Side-chain swaps in a nanobody designed against translation initiation factor IF-1

The target is bacterial translation initiation factor IF-1.

Target sequence: MRPGGSRPDRTRGERQSNEGKLEFQGLVTEALPNAMFRVTCETEKLDVLASISGRMRRFFIKILPGDRVTVEVSPYDPNRGRITYRHK

Starting nanobody binder, numbered sequentially along its chain: QVQLQESGGGLVQAGGSLRLSCTTSGRSFLIIILSWFRQAPGEEREFVGAIFSQSGNAYYADSVKGRFTISRDNAKNTFYLQMNSLKTEDTAVYYCAANARPTPSSGPTPKYWGQGTQVTVSS

Predicted structure:
């Protein structure tokens, strides 16, 4: 069988799902236009520009500076991420 | 800024083990994330795993989880990829890459790449 990289015709049925995603918890430090947010993880010394997930947007989850959140980032571009969960 | 050099690649039998090193130099203390990637001939580059420099937390692609381990030795400015239970499909050129904290001269979170080291797993 010819390898097609990450093509969907591989026997696993999906394109290496979850591959390459990192998660951390961080603090929202700034709300920006177009539903973007700056999130800082002091433990990892990482500062990320993040959007909210489509699910959170559909459920009208409000994110404010000071909120603690979970962010997914790609190791290819960890300057950008997606907020997937808001903690209490 | 930050320089990266991989070493430790070579030929190994399936089922064997190999440890790769990524030696960092320059302003290595700025490294936030150290990642390993691999690319086989004719294929797209694939994420293998990453380690956060401060916490030591590591993350792995599903295809290598349980077989590969990323670690570091701060005294030697070196990160390691320990590869166990190697399979022929692990054959690739392996690269380390680092995301570093910005400085005035570096711009936003810059990324640095090594030149790669060949790993060949024979059956």
């Amino acid at each position: 069988m010819r390898p097609g990289g990450s093509r969907p015709d591989r026997t696993r049925g999906e394109r290496q799902s979850n591959e390459g995603k990192l998660e951390f918890q961080g603090l929202v430090t700034e709300a920006l236009p177009n539903a973007m947010f700056r999130v800082t993880c002091e433990t990892e010394k990482l500062d990320v520009l993040a959007s909210i997930s489509g699910r959170m947007r559909r459920f009208f989850i409000k994110i404010l500076p000071g909120d603690r959140v979970t962010v997914e980032v790609s190791p290819y571009d960890p300057n950008r991420g997606r907020i997937t969960y808001r903690h209490k | 800024q930050v320089q990266l050099q991989e070493s430790g690649g070579g030929l190994v039998q399936a089922g064997g083990s190999l440890r790769l090193s990524c030696t960092t130099s320059g302003r290595s203390f700025l490294i936030i994330i150290l990642s390993w990637f691999r690319q086989a001939p004719g294929e797209e580059r694939e994420f293998v795993g990453a380690i956060f420099s401060q916490s030591g937390n590591a993350y792995y692609a599903d295809s290598v989880k349980g077989r590969f381990t990323i670690s570091r030795d701060n005294a030697k400015n070196t990160f390691y990829l320990q590869m166990n239970s190697l399979k022929t499909e692990d054959t690739a050129v392996y690269y380390c890459a680092a995301n570093a904290r910005p400085t005035p001269s570096s711009g936003p979170t810059p990324k640095y790449w090594g030149q790669g080291t060949q790993v060949t797993v024979s059956s």

All structures and binding effects described here are computational predictions, and none comes from experiment.

The first candidate makes the binder swap Ser55Arg in CDR2, for which predicted binding is lower than for the starting design, the initial reference. Ser55 hydrogen-bonds to target Glu44, whereas the arginine variant cannot be placed reliably on the target. Although the charges are complementary, a long side chain may fit poorly where a short hydroxyl already reaches its partner.

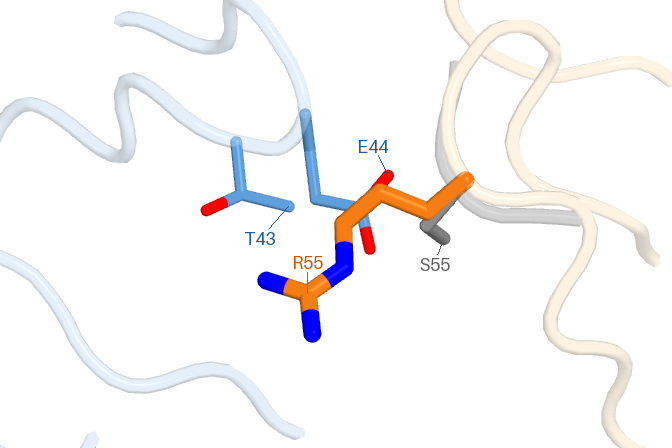
Ser55Arg laid onto the earlier pose, with the old side chain gray, the new one orange and target Thr43 and Glu44 blue. The close-ups each come from a single predicted structure, whose polar contacts are dashed; the text follows the consensus of the predictions, so the two can differ.

With Ser35Gly in CDR1, the binder's hold is expected to stay about the same, and the swap is not kept. Neither residue makes steady contact with the target. Elsewhere, binder Thr109 loses its hydrogen bond to target Asn79, apparently at little cost.

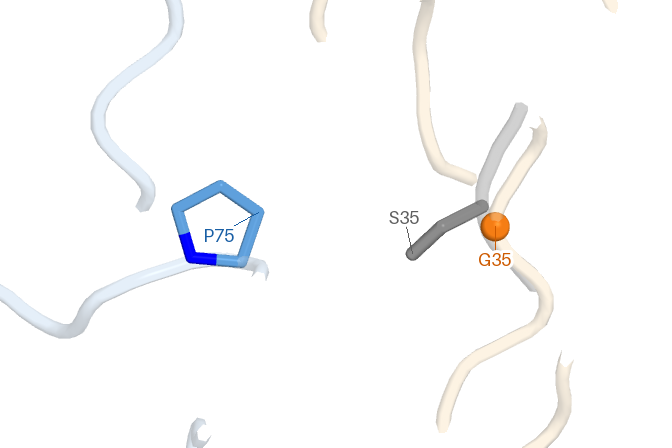
Ser35Gly, shown with target Pro75.

In the presence of Phe52Pro in CDR2, modelled binding appears diminished. Phe52 rests against target Leu22 and Glu44, while the proline variant has no dependable binding arrangement. Proline removes a broad nonpolar surface and constrains the backbone, and either effect could matter.

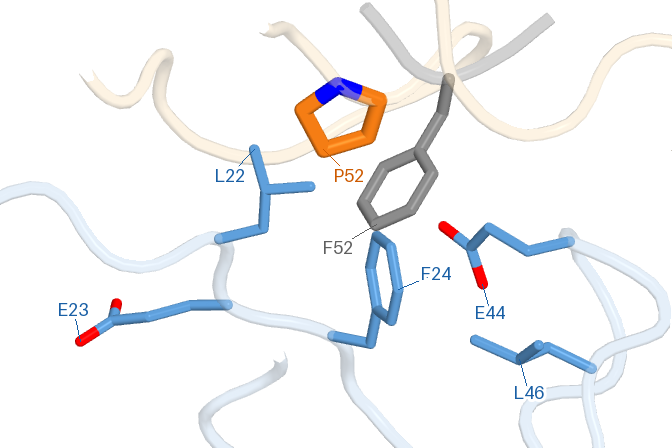
Phe52Pro, shown with target Leu22, Glu44 and Leu46.

For Ile32Tyr in CDR1, predicted binding is lower. Ile32 makes a hydrophobic contact with target Leu46, and with tyrosine the binder's placement becomes uncertain. The larger, more polar ring may be hard to accommodate there.

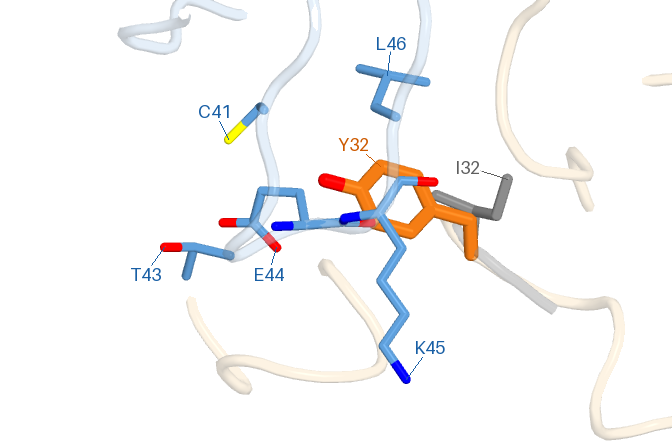
Ile32Tyr laid onto the earlier pose, near target Lys45 and Leu46.

With Ser55Lys, the binder's hold is predicted to loosen. No reliable complex emerges to show what replaces the serine's hydrogen bond to target Glu44. As with arginine, a positive charge seems no substitute for a small, well-placed polar group.

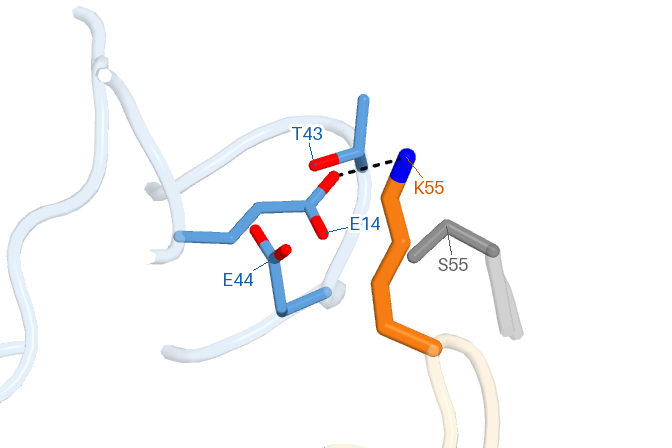
Ser55Lys, shown with target Glu14, Thr43 and Glu44.

In the presence of Gln54Gly in CDR2, computed binding appears enhanced, and this candidate becomes the reference. Gln54 lies against target Thr43, whereas glycine only grazes Thr43 and Glu44. Binder Ser55 gains a backbone hydrogen bond to target Glu44, while binder Thr109 loses its bond to target Asn79. Glycine's flexibility may let the loop settle more closely against this helical part of the target.

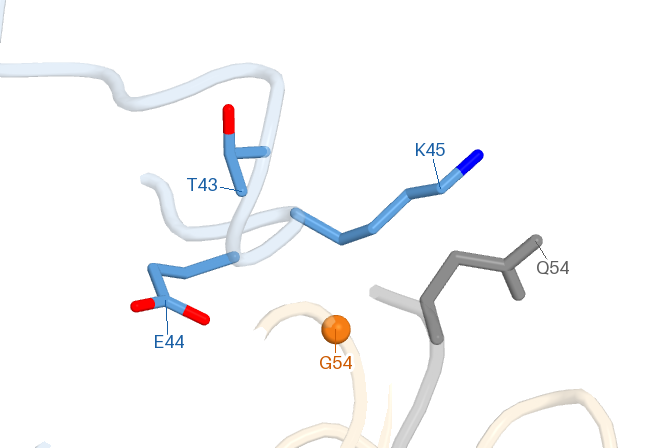
Gln54Gly, shown with target Thr43, Glu44 and Lys45.

For Tyr59Phe in CDR2 together with Arg101Tyr in CDR3, predicted binding is much lower. In the reference, Tyr59 contacts target Lys21 and Leu22 and hydrogen-bonds to the backbone of Glu23, while binder Arg101 leans on target Lys45 despite their like charges. The candidate has no trustworthy placement. Losing the hydroxyl at position 59 may outweigh any relief of repulsion, but the two swaps cannot be judged separately.

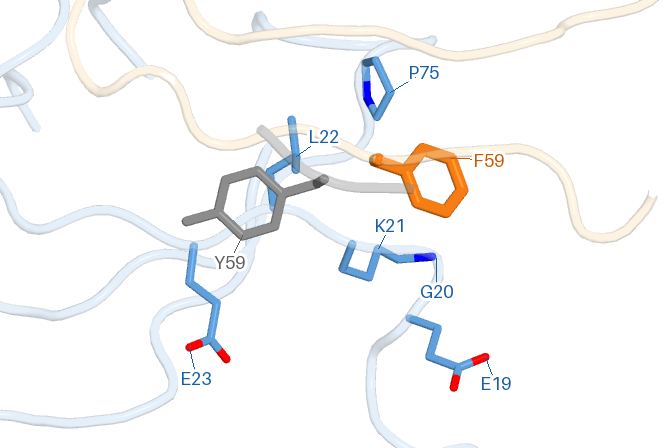
Tyr59Phe, shown with target Lys21, Leu22 and Glu23.

With Phe52His, the binder's hold is expected to loosen sharply. Phe52 now touches target Leu22, Glu23, Glu44 and Leu46, and the histidine variant finds no well-defined position. A smaller, more polar ring probably suits the two leucines poorly.

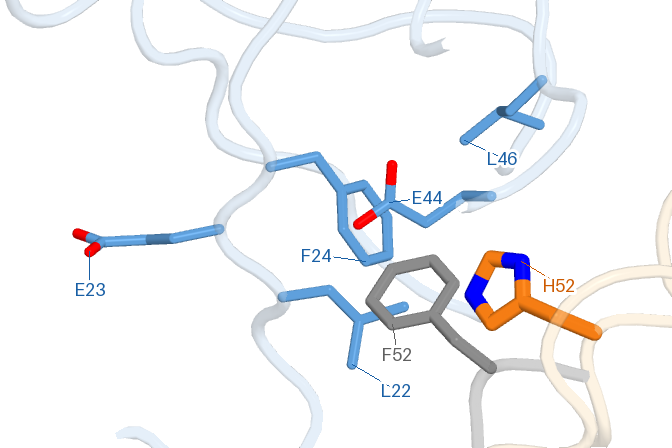
Phe52His, shown with target Leu22, Glu23, Glu44 and Leu46.

In the presence of Tyr59His and the CDR3 swap Lys111Phe, modelled binding appears enhanced, and both pass into the reference. His59 keeps the contact with target Leu22 and the hydrogen bond to the Glu23 backbone, but gives up target Lys21. Lys111 only brushes target Pro75 and Tyr76, whereas Phe111 sits against Tyr76. The binder shifts, bringing its framework Trp113 onto target Tyr76, while its Phe47 trades its contact and backbone hydrogen bond with that tyrosine for contact with target Glu19. Better nonpolar cover of the tyrosine may explain the gain, although this candidate isolates neither swap.

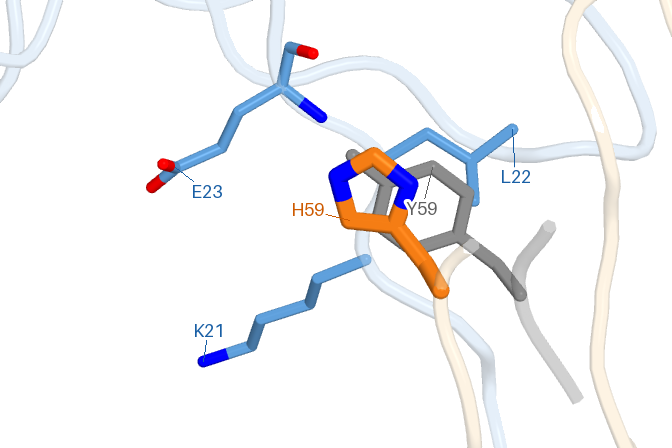
Tyr59His, shown with target Lys21, Leu22 and Glu23.

For Phe52Tyr, predicted binding is much lower. The phenylalanine's contacts with target Leu22, Glu23, Glu44 and Leu46 give way to an uncertain placement. Only a hydroxyl is added, which suggests little tolerance for extra length or polarity.

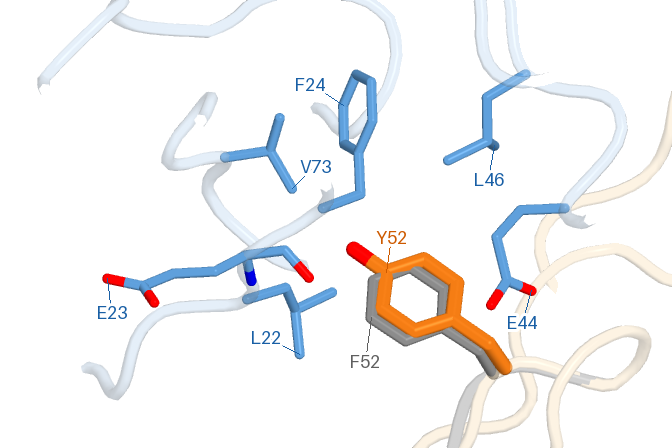
Phe52Tyr, shown with target Leu22, Phe24, Leu46 and Val73.

With Thr109Ala in CDR3, the binder's hold is predicted to remain about level, and the reference is unchanged. Threonine makes only glancing contact with target Asp77 and Asn79, and alanine with Asn79 alone, so there seems little to lose.

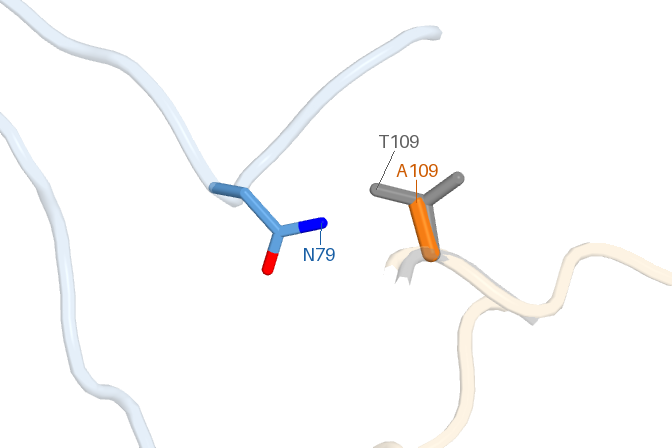
Thr109Ala near target Asn79, with the old binder laid onto the new pose.

In the presence of Phe52Arg, computed binding appears greatly diminished. The binder can no longer be positioned with confidence. A flexible, charged side chain is probably a poor replacement for the ring that meets target Leu22 and Leu46, even with target Glu23 and Glu44 nearby.

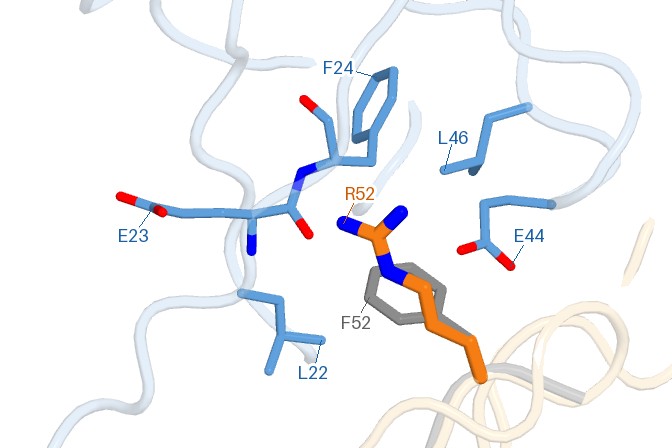
Phe52Arg laid onto the earlier pose, near target Leu22, Glu23, Glu44 and Leu46.

For Phe111Gln, predicted binding is lower. Glutamine makes no steady contact, and both position 111 and binder Trp113 leave target Tyr76. As the binder shifts, its Phe47 regains contact and a backbone hydrogen bond with that tyrosine, and its Pro104 gains a backbone hydrogen bond to target Asn79. These gains apparently do not compensate, which points to a preference for a nonpolar residue at 111.

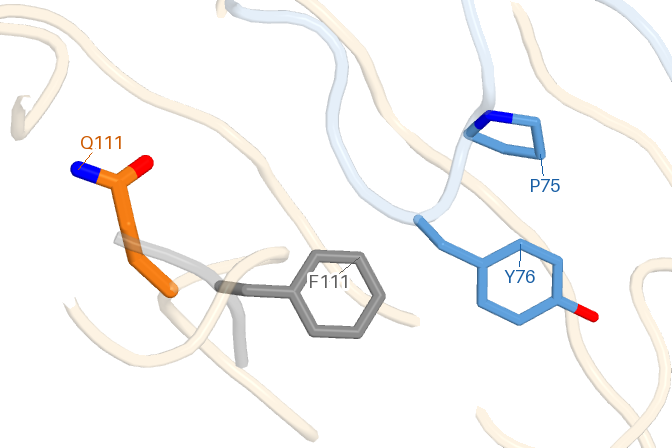
Phe111Gln, shown with target Pro75 and Tyr76.

With Phe52Met and the CDR3 swap Asn99Pro, the binder's hold is expected to loosen greatly. Methionine retains target Leu22 and Glu44 and reaches Phe24, but loses Glu23 and Leu46. Proline stays against target Pro78 but lacks the asparagine's hydrogen bond to the backbone of target Pro75. The binder moves, losing the His59 hydrogen bond and the contacts of Phe47 with target Glu19 and Arg101 with target Lys45. In exchange, Phe47 meets target Tyr76, and binder Ser105 and Thr109 hydrogen-bond to target Arg80 and Asp77, respectively. Either swap could cause the decline.

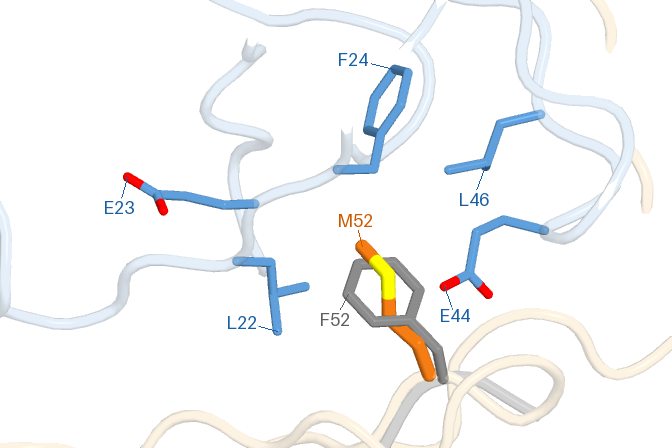
Phe52Met, shown with target Leu22, Phe24 and Glu44.

In the presence of Phe52Tyr and Asn99Ser, modelled binding appears strongly diminished. Tyr52 keeps the phenylalanine's contacts and adds a hydrogen bond to the backbone of target Glu23. Ser99 still touches target Pro78 but does not bond to Pro75. The binder shifts, separating its Phe47 from target Glu19 and its Arg101 from target Lys45. The added bond does not rescue the tyrosine, and since that swap is very costly alone, the serine's share is unclear.

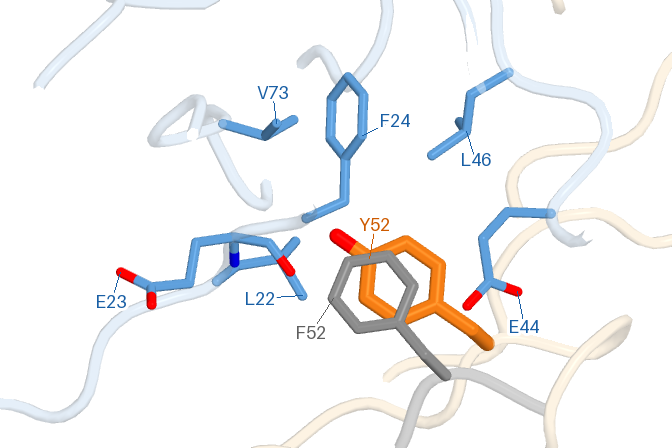
Phe52Tyr, shown with target Leu22, Glu23, Glu44 and Leu46.

For Ser35Leu with His59Trp, predicted binding is much lower. Leucine turns a marginal contact with target Pro75 into a fuller one. Tryptophan lies against target Leu22 and Glu23 but lacks the histidine's hydrogen bond to the Glu23 backbone. The binder's Phe52 also loses target Glu23, and its Trp113 loses target Tyr76, as the pose changes. Added bulk at either position may displace the binder.

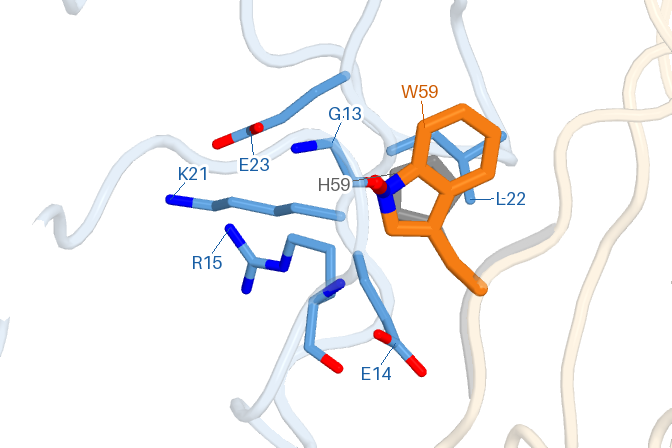
His59Trp near target Lys21, Leu22 and Glu23, with the old binder laid onto the new pose.

With Phe111Leu, the binder's hold is predicted to tighten greatly, and this candidate becomes the reference. Leucine sits against target Tyr76 just as phenylalanine does, so the contacts do not explain the gain. Given the glutamine result, the site probably prefers a nonpolar side chain, with the smaller, branched one fitting better.

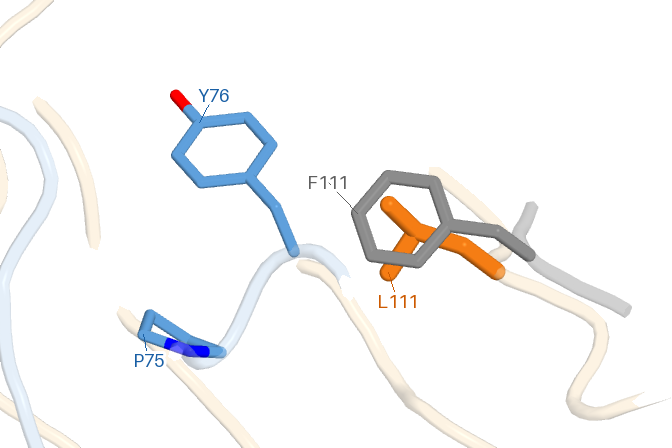
Phe111Leu, shown with target Pro75 and Tyr76.

In the presence of His59Tyr and the CDR3 swap Pro104Gly, computed binding appears diminished. Tyrosine preserves the contact with target Leu22 and the bond to the Glu23 backbone, and also rests against Glu23. Neither residue at 104 steadily touches the target. Elsewhere, binder Arg45 loses a hydrogen bond to target Tyr76, Phe47 leaves target Leu22, and Thr109 leaves target Asn79. A larger ring or a more flexible loop could be responsible.

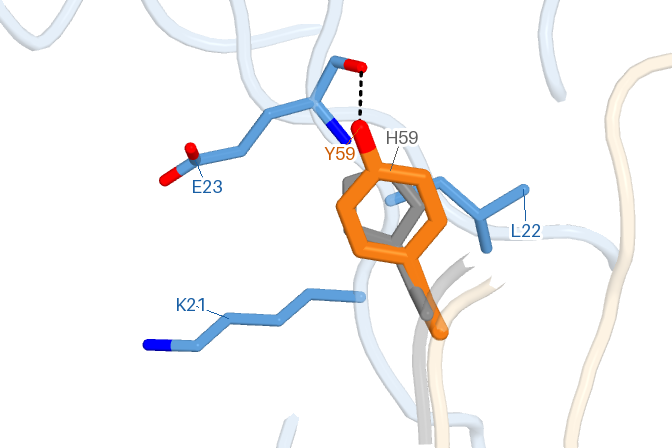
His59Tyr, shown with target Lys21, Leu22 and Glu23.

For His59Tyr with Gly107Asp in CDR3, predicted binding is lower. Tyr59 behaves as in the preceding candidate, and position 107 has no steady contact before or after. Binder Arg45 and Phe47 lose the same interactions, and Leu111 parts from target Tyr76. The recurring losses suggest that histidine suits this arrangement better, though His59Tyr is never tested alone.

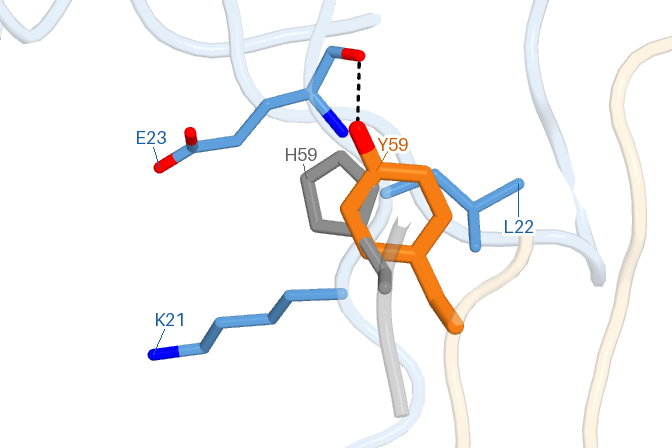
His59Tyr beside target Lys21, Leu22 and Glu23.

The best design overall is the Phe111Leu candidate, which differs from the start by Gln54Gly, Tyr59His and Lys111Leu. Its predicted binding is far better than that of the starting design, and its interface is modelled with confidence.

Final sequence: QVQLQESGGGLVQAGGSLRLSCTTSGRSFLIIILSWFRQAPGEEREFVGAIFSGSGNAHYADSVKGRFTISRDNAKNTFYLQMNSLKTEDTAVYYCAANARPTPSSGPTPLYWGQGTQVTVSS

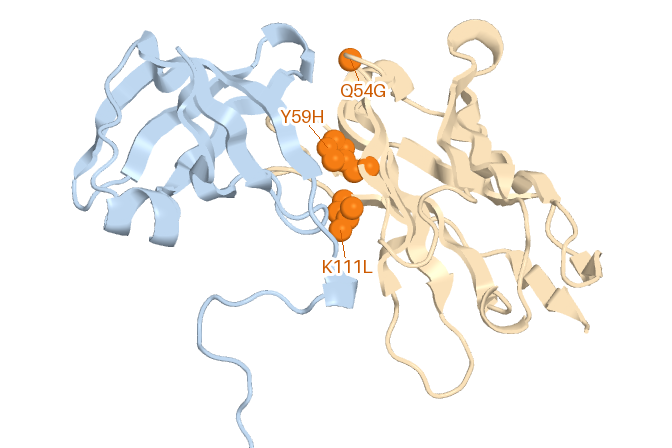
The final complex, with the target pale blue, the binder pale orange and the side chains that differ from the start as orange spheres.

The predictions favor a binder that covers two largely nonpolar patches on the target. At target Leu22 and Leu46, they favor phenylalanine at binder position 52 over every replacement tried. Around it, they favor glycine at 54, a small hydrogen-bonding serine at 55 facing target Glu44 and, less certainly, histidine at 59 bonding to the backbone of target Glu23. At target Pro75, Tyr76 and Pro78, they favor a compact hydrophobic leucine at binder position 111, alongside framework Phe37, Phe47 and Trp113. Binder Asn99 bonds to the backbone of this patch, although its separate value is untested.

The predictions disfavor long positive side chains at binder position 55, tyrosine at 32, glutamine at 111 and combined bulk at 35 and 59, while trimming 35 or 109 changes little. They also suggest that a new contact or hydrogen bond is worth little when it costs contacts elsewhere on the interface.